The target is a DUF952 domain-containing protein from Arenimonas: MSVQALPFGVYILAREADWARAHELGYWHTPALESEGFIHAASHEQVPGVYARHFADHVKVFVLKLDEAALVDYLQWDAHPVTGELYPHITAPIPLESVERVYEWPLEY

The starting binder is an antibody Fv: VH: EVQLQQSGPVLVKPGASVKISCKASGYTFALYNIHWVRQSNGKSLEWIGRIFAKKGKASYKHNFKDKASLTVDKSSSTAYMELHSLTSEDSAVYYCARLNRGYWGQGTTLTVSS VL: QAVVTQESALTTSPGETVTLTCRSSTGDRIGSRYANWVQEKPDHLFTGLIAGVRKRNPGVPARFSGSLIGDKAALTITGAQTEDEAIYFCALSFVKNMVFGGGTKLTVL

Computed backbone of the complex, before any changes:
Amino acid sequence: MSVQALPFGVYILAREADWARAHELGYWHTPALESEGFIHAASHEQVPGVYARHFADHVKVFVLKLDEAALVDYLQWDAHPVTGELYPHITAPIPLESVERVYEWPLEY
Amino acid sequence: EVQLQQSGPVLVKPGASVKISCKASGYTFALYNIHWVRQSNGKSLEWIGRIFAKKGKASYKHNFKDKASLTVDKSSSTAYMELHSLTSEDSAVYYCARLNRGYWGQGTTLTVSS
Amino acid sequence: QAVVTQESALTTSPGETVTLTCRSSTGDRIGSRYANWVQEKPDHLFTGLIAGVRKRNPGVPARFSGSLIGDKAALTITGAQTEDEAIYFCALSFVKNMVFGGGTKLTVL
């Protein structure tokens, strides 16, 4: 794998089936929005770690780069309760029009 | 404490331009949008546009594209709205707001009178 | 151009539960829009109550809660108090546009 960094931004890691469902609905939504009040996201630097911890049972996932200006009104950075690391959380559903770019993770050569 | 402090009330003649300021404090200005909204005659609110302070990039409601110009000065943490070619229909109270966490300025009353 | 519809007025009593609603004229599922709730008190005092769908802003009393009900965003005040007498605006955010409703005048008698 090339040591190619993702561009600066906030990202959603999406399993293939979930991304397909988002296309049917017109927006990205997770059960966490209802149960916790927000959607879990990751910074460009956090994507590899989130993949390794929560998505490594999948050969590939989609990594959705979000339009920062569209989302900063609903973006908050919260400390992980155990590690203290700040993670981005989004307090609203994400319209597909707010997905700026889609990558496959791991990245191509 | 987050505060958005707007410039004072303005009385101008039709055809004039005016620049309203919104000074932010208590947070990292570059990280958020500043929205501009007006309320005419105590009626419903109209969204004018927003500016993302980090990039200085503005988006406008289509009917305000030629009426308003939004800018920021990051060094002073201040957002500006310039209103052009004013008519009596532009008389309103104008607000800046950071919708993230719900902070609003105190309002700037604009009166356009012949 | 979408129109955002709210009840023009509602009356409640101290201790009662009241629900204000917010809907787009285009019938869009509210899940694909960012909803915001704003309170206007006398002397043009605006306070953002909820940004997004559910998450209360800092300092907002726990009696305020946001939700989705069908195709509507909802603001519920559980145990209304006399100081809750105000005008309540909702705004629906589209990717590059935002539309405010006409506001609901809440009277608490």

Heavy- and light-chain residues carry the prefixes H: and L:, and target residues have none. Numbering is sequential along each chain. All structures and binding changes here are computational predictions, not experimental observations.

The site pairs an acidic patch with a more hydrophobic one. H:N33 and H:H35 hydrogen-bond to D73, H:N100 bonds to the backbone around it, H:K54 pairs with E68, and H:F52 lies across E68, A69 and V72. The light chain surrounds Y74 and reaches T91, A92 and P95.

The first mutant changes F to N at position H:52 and S to L at position L:32. Predicted affinity falls sharply, with no reliable pose. L:S32 has no steady contact, so losing the aromatic cover over A69 and V72 is the likelier cause.

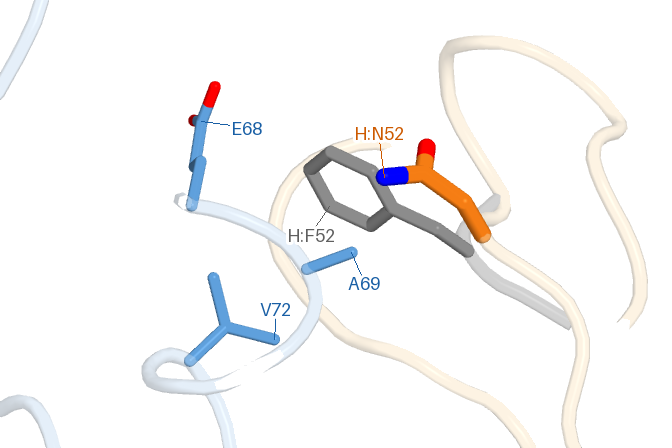
F to N at H:52, overlaid on the earlier pose near E68, A69 and V72, with the old side chain gray, the new orange and the target blue. Dashes in these pictures mark polar contacts in a single prediction; the discussion ignores those that don't recur across predictions.

Changing L to W at position H:31, R to V at H:50 and A to I at L:51 is predicted to be very harmful. The binder cannot be placed with confidence. The original heavy-chain residues only graze the target, while the framework residue L:A51 sits against Y74, where isoleucine may be too bulky.

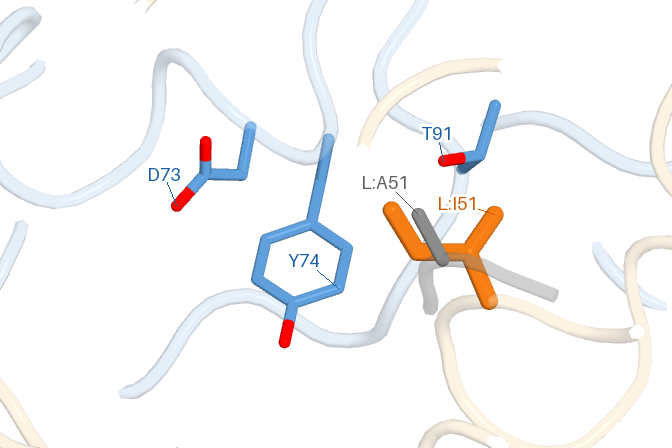
A to I at L:51, with D73, Y74 and T91.

With K to N at position L:55 and S to M at L:93, predicted binding is improved, and this mutant becomes the current lead. Asparagine keeps the T91 contact, and methionine packs against Y74, which serine hardly reaches. Fuller burial of that ring may explain the gain, though neither mutation is tested alone.

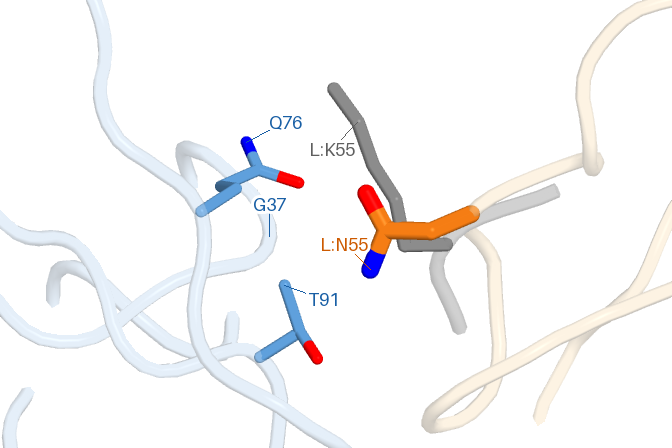
K to N at L:55, with G37, Q76 and T91.

F to G at position H:52 with K to H at H:55 gives much lower predicted affinity and no dependable pose. Glycine has no side chain to replace the ring's packing, and histidine probably removes a positive charge near E68.

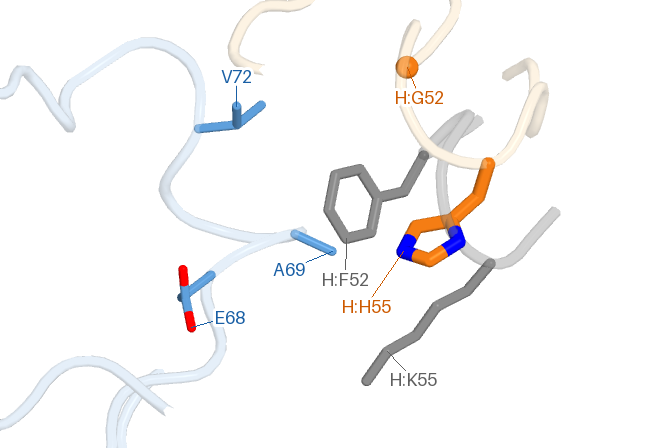
F to G at H:52 and K to H at H:55, with E68, A69 and V72.

The next mutant combines A to P at position H:53, Y to R at L:34 and R to K at L:54. Predicted affinity rises, making it the current lead. In the preceding lead, L:Y34 has shifted to contact L33, E34 and P93. Arginine instead lies along Y74, A92 and P95, and its backbone hydrogen-bonds to Y74. L:K54 keeps the bond to the E34 backbone, and H:P53 makes no steady contact. H:R50 also gains a salt bridge to D73, so the benefit may involve both chains.

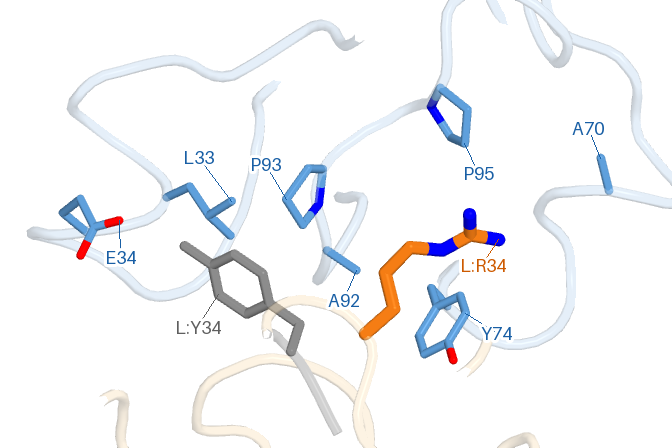
Y to R at L:34, with L33, E34, Y74, A92, P93 and P95.

V to I at position L:53 with F to S at L:94 leaves predicted binding essentially unchanged, and the current lead stays. Isoleucine still touches L33 but lacks valine's backbone hydrogen bond to T91. Neither residue at L:94 steadily engages the target.

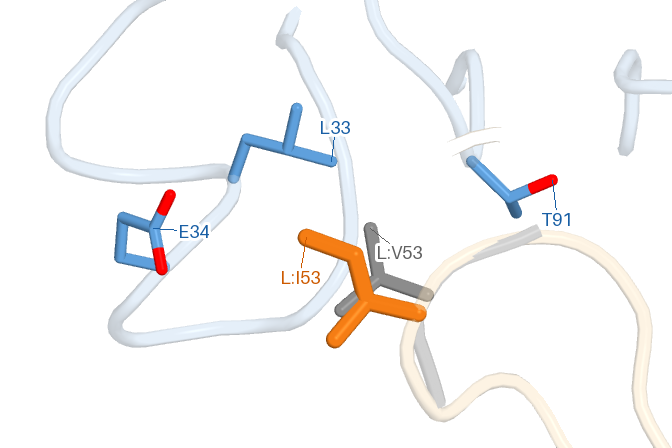
V to I at L:53, with L33, E34 and T91.

After N to M at position H:100 and N to F at L:36, predicted binding is greatly reduced. Both new side chains touch Y74, but the hydrogen bonds from H:N100 to the V72 and L75 backbone and from L:N36 to Y74 are gone. Nonpolar contact seems a poor substitute for these amides.

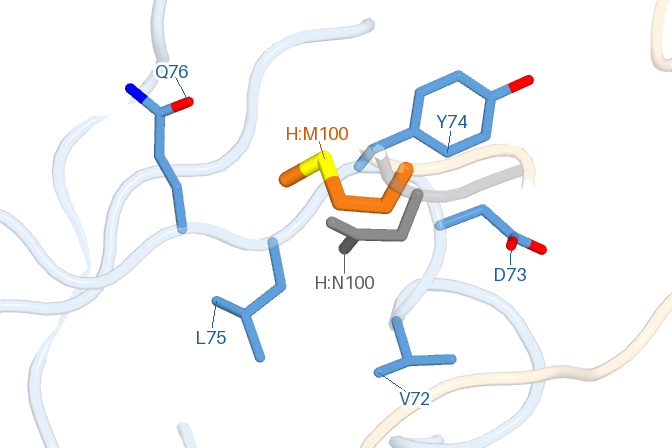
N to M at H:100, with V72, D73, Y74, L75 and Q76.

R to T at position H:101 with R to L at L:34 lowers predicted affinity markedly. Threonine loses a glancing contact with Q76, and leucine stays against Y74 and P95 without the backbone bond. Although L:K54 gains a salt bridge to E34, H:R50 loses its bridge to D73, H:H35 its packing there and H:N100 its bond to V72, suggesting a looser central interface.

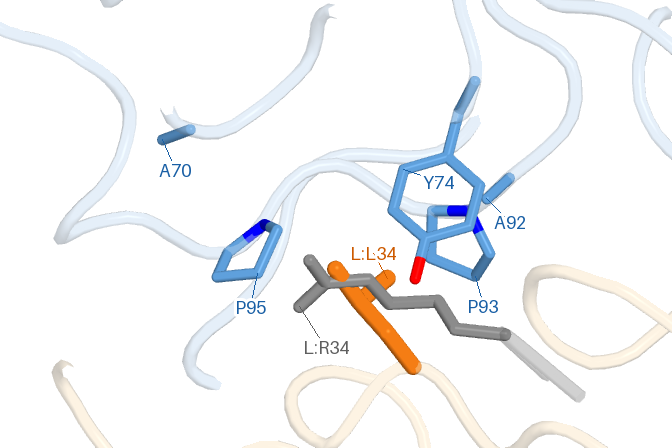
R to L at L:34, with Y74, A92, P93 and P95.

Changing R to T at position H:50 and F to L at H:52 is predicted to be harmful. The D73 salt bridge disappears, and leucine reaches only A69. The H:N33 bond to A69 and the H:K54 bridge to E68 also go, apparently outweighing a new contact between L:R33 and Y27.

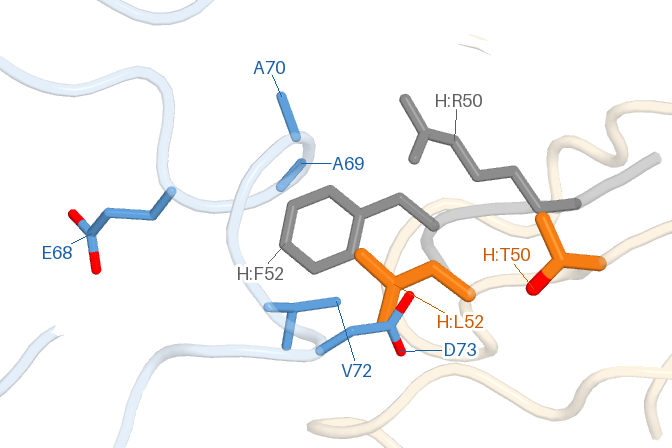
F to L at H:52 and R to T at H:50, with E68, A69, V72 and D73.

For R to S at position H:50, R to S at L:33 and R to K at L:34, predicted affinity is far lower. The light-chain replacements keep most of their contacts, but H:S50 cannot pair with D73. H:N33 loses its bond to A69, and L:I30 leaves P93 and P95. New links from H:N100 to the D73 backbone and H:R101 to D78 do not appear to compensate.

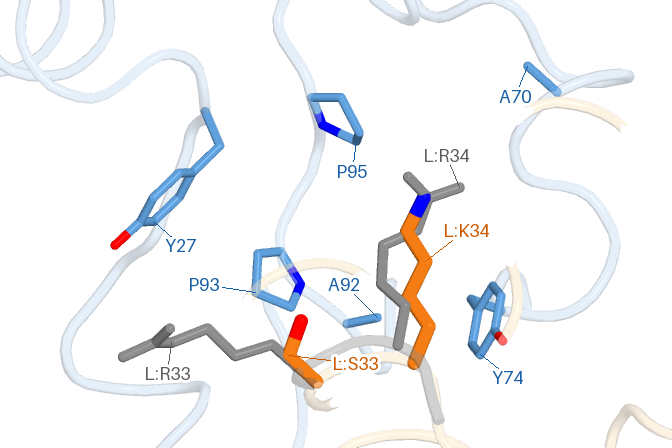
R to K at L:34 and R to S at L:33, with Y74, A92, P93 and P95.

R to Q at position H:101 with N to H at L:55 strongly reduces predicted binding and leaves the pose uncertain. Histidine may fit poorly against T91. H:R101 only brushes Q76, though its charge could matter near an acidic surface.

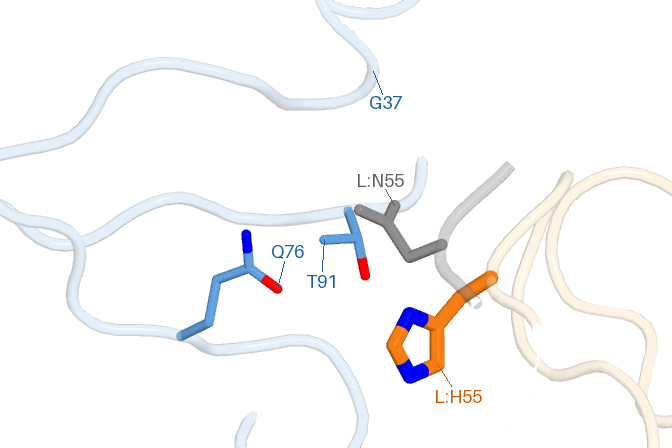
N to H at L:55, with G37, Q76 and T91.

With L to Q at position H:31 and R to L at H:101, predicted affinity falls steeply, and no convincing complex forms in the model. The original residues make only marginal contact with V72 and Q76, so contacts do not explain this loss.

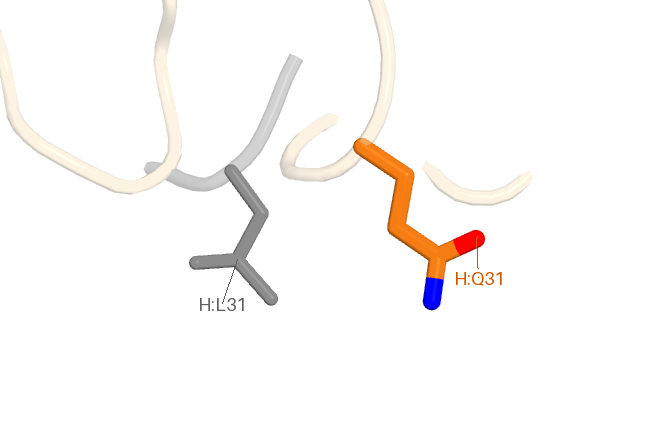
L to Q at H:31, with no target residue near enough to draw.

A to I at position H:58 with V to I at L:53 is predicted to be helpful, and both enter the current lead. H:I58 has no steady contact, but neighboring H:K57 now rests on A69. L:I53 again keeps L33 and loses the T91 bond, while L:I30 leaves P93. Since the earlier mutant carrying L:I53 shows no gain, H:I58 may help by adjusting its loop, but it is never tested alone.

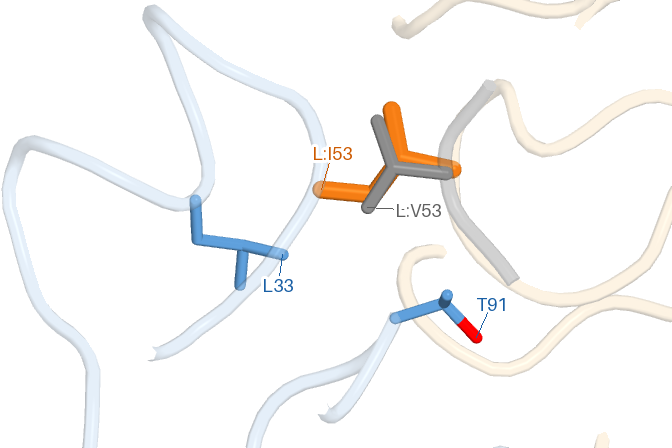
V to I at L:53, with L33 and T91.

N to D at both position H:100 and position L:55 gives far lower predicted affinity, without a trustworthy pose. Aspartate lacks the amide's hydrogen-bond donor, and at H:100 its charge would sit beside D73 and probably repel it.

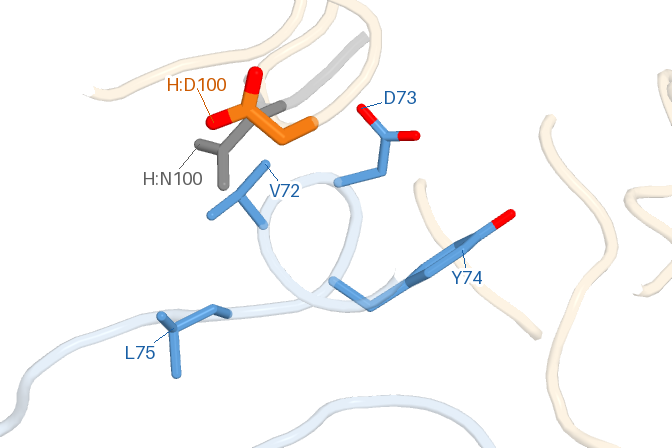
N to D at H:100, overlaid on the earlier pose near V72, D73, Y74 and L75.

Changing N to D at position H:33 and R to A at L:34 is predicted to be severely harmful. The pose is unresolved, but aspartate would again put an acid next to D73, and alanine is probably too short to span Y74, A92 and P95.

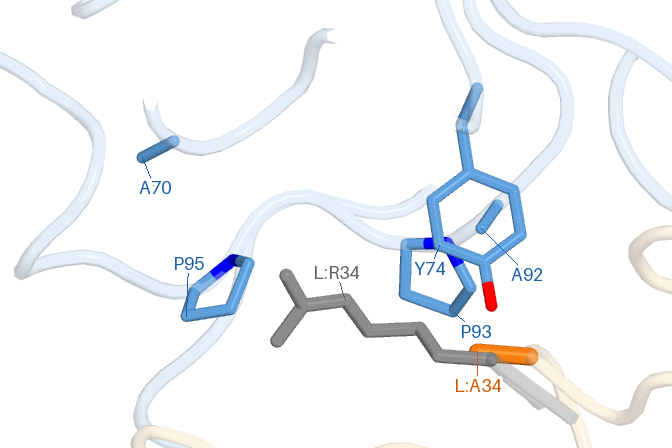
R to A at L:34, with Y74, A92 and P95.

With H to K at position H:35, F to N at H:52 and V to Y at L:95, predicted binding is greatly reduced and the placement is unreliable. The mutations alter the partners of D73, of A69 and V72, and of P95 and E97 at once, so the cause cannot be singled out.

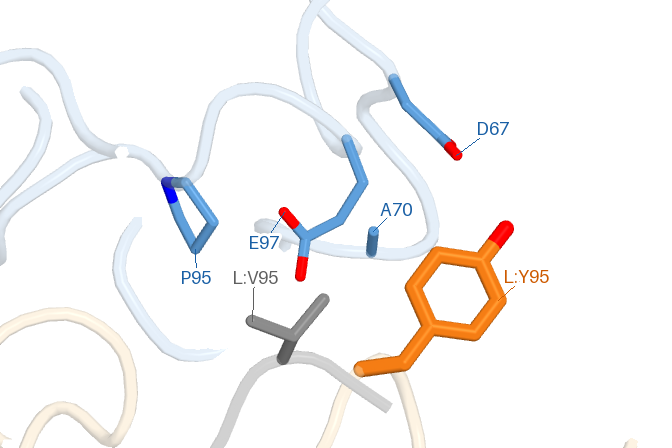
V to Y at L:95, with D67, A70, P95 and E97.

F to N at position H:52 with N to Y at L:55 makes predicted affinity fall sharply, again with no settled pose. Losing the H:52 ring is a plausible cause, although tyrosine may also crowd T91.

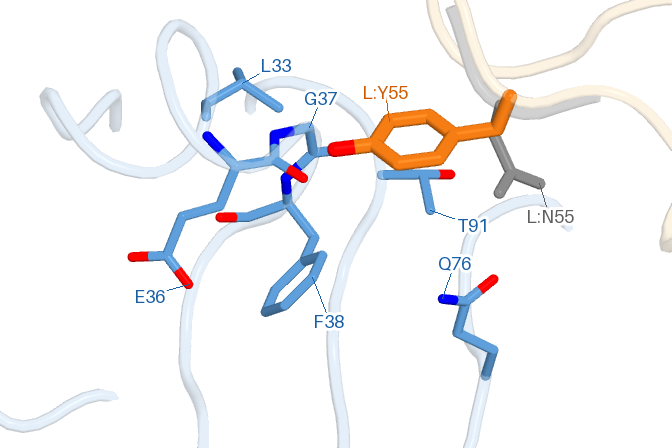
N to Y at L:55, overlaid on the earlier pose near G37, Q76 and T91.

Combining H to K at position H:35, K to R at H:54 and A to M at L:35 gives much lower predicted affinity. H:K35 forms a salt bridge to D73, but H:R50 loses its own, perhaps through competition. H:R54 leaves E68, and L:M35 has no steady contact. The links from H:N33 to A69 and H:K57 to D67 also vanish, and new light-chain bonds to E34, S35 and Y74 seem insufficient to offset this.

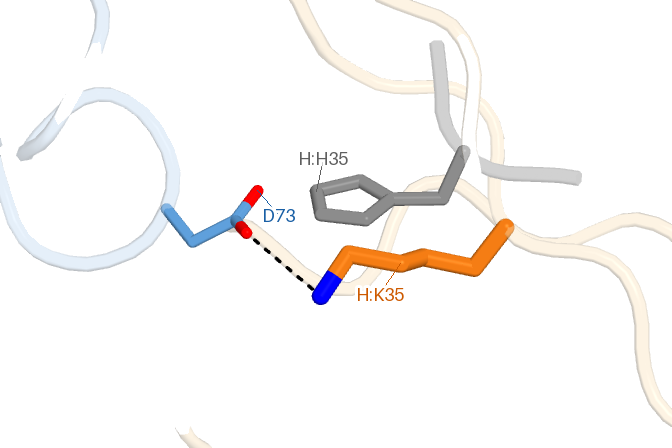
H to K at H:35, with D73.

The best design is the lead that adds H:I58 and L:I53 to the earlier L:N55, L:M93, H:P53, L:R34 and L:K54, and its predicted affinity is far higher than at the start: VH: EVQLQQSGPVLVKPGASVKISCKASGYTFALYNIHWVRQSNGKSLEWIGRIFPKKGKISYKHNFKDKASLTVDKSSSTAYMELHSLTSEDSAVYYCARLNRGYWGQGTTLTVSS VL: QAVVTQESALTTSPGETVTLTCRSSTGDRIGSRRANWVQEKPDHLFTGLIAGIKNRNPGVPARFSGSLIGDKAALTITGAQTEDEAIYFCALMFVKNMVFGGGTKLTVL

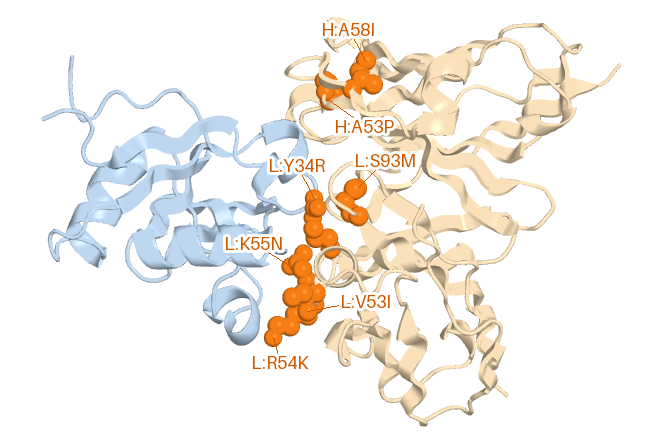
The final complex, with the target pale blue, the binder pale orange and the mutated side chains as orange spheres.

The predictions favor a binder centered on D73 and Y74. Around D73 they favor neutral hydrogen-bonding side chains at H:33, H:35 and H:100, with arginine at H:50. Alongside, phenylalanine at H:52 covers A69 and V72, while lysines at H:54, H:55 and H:57 meet E68 and D67. Around Y74 they favor an amide at L:36, a small residue at L:51, methionine at L:93 and arginine at L:34, which also reaches A92 and P95.

The predictions argue against acids near D73, hydrophobic replacements for the bonding amides, smaller residues at H:52, and replacing the arginines at H:50, L:34 or H:101, despite the latter's scant contact. Because every mutant carries several mutations, these preferences for individual positions remain inferences.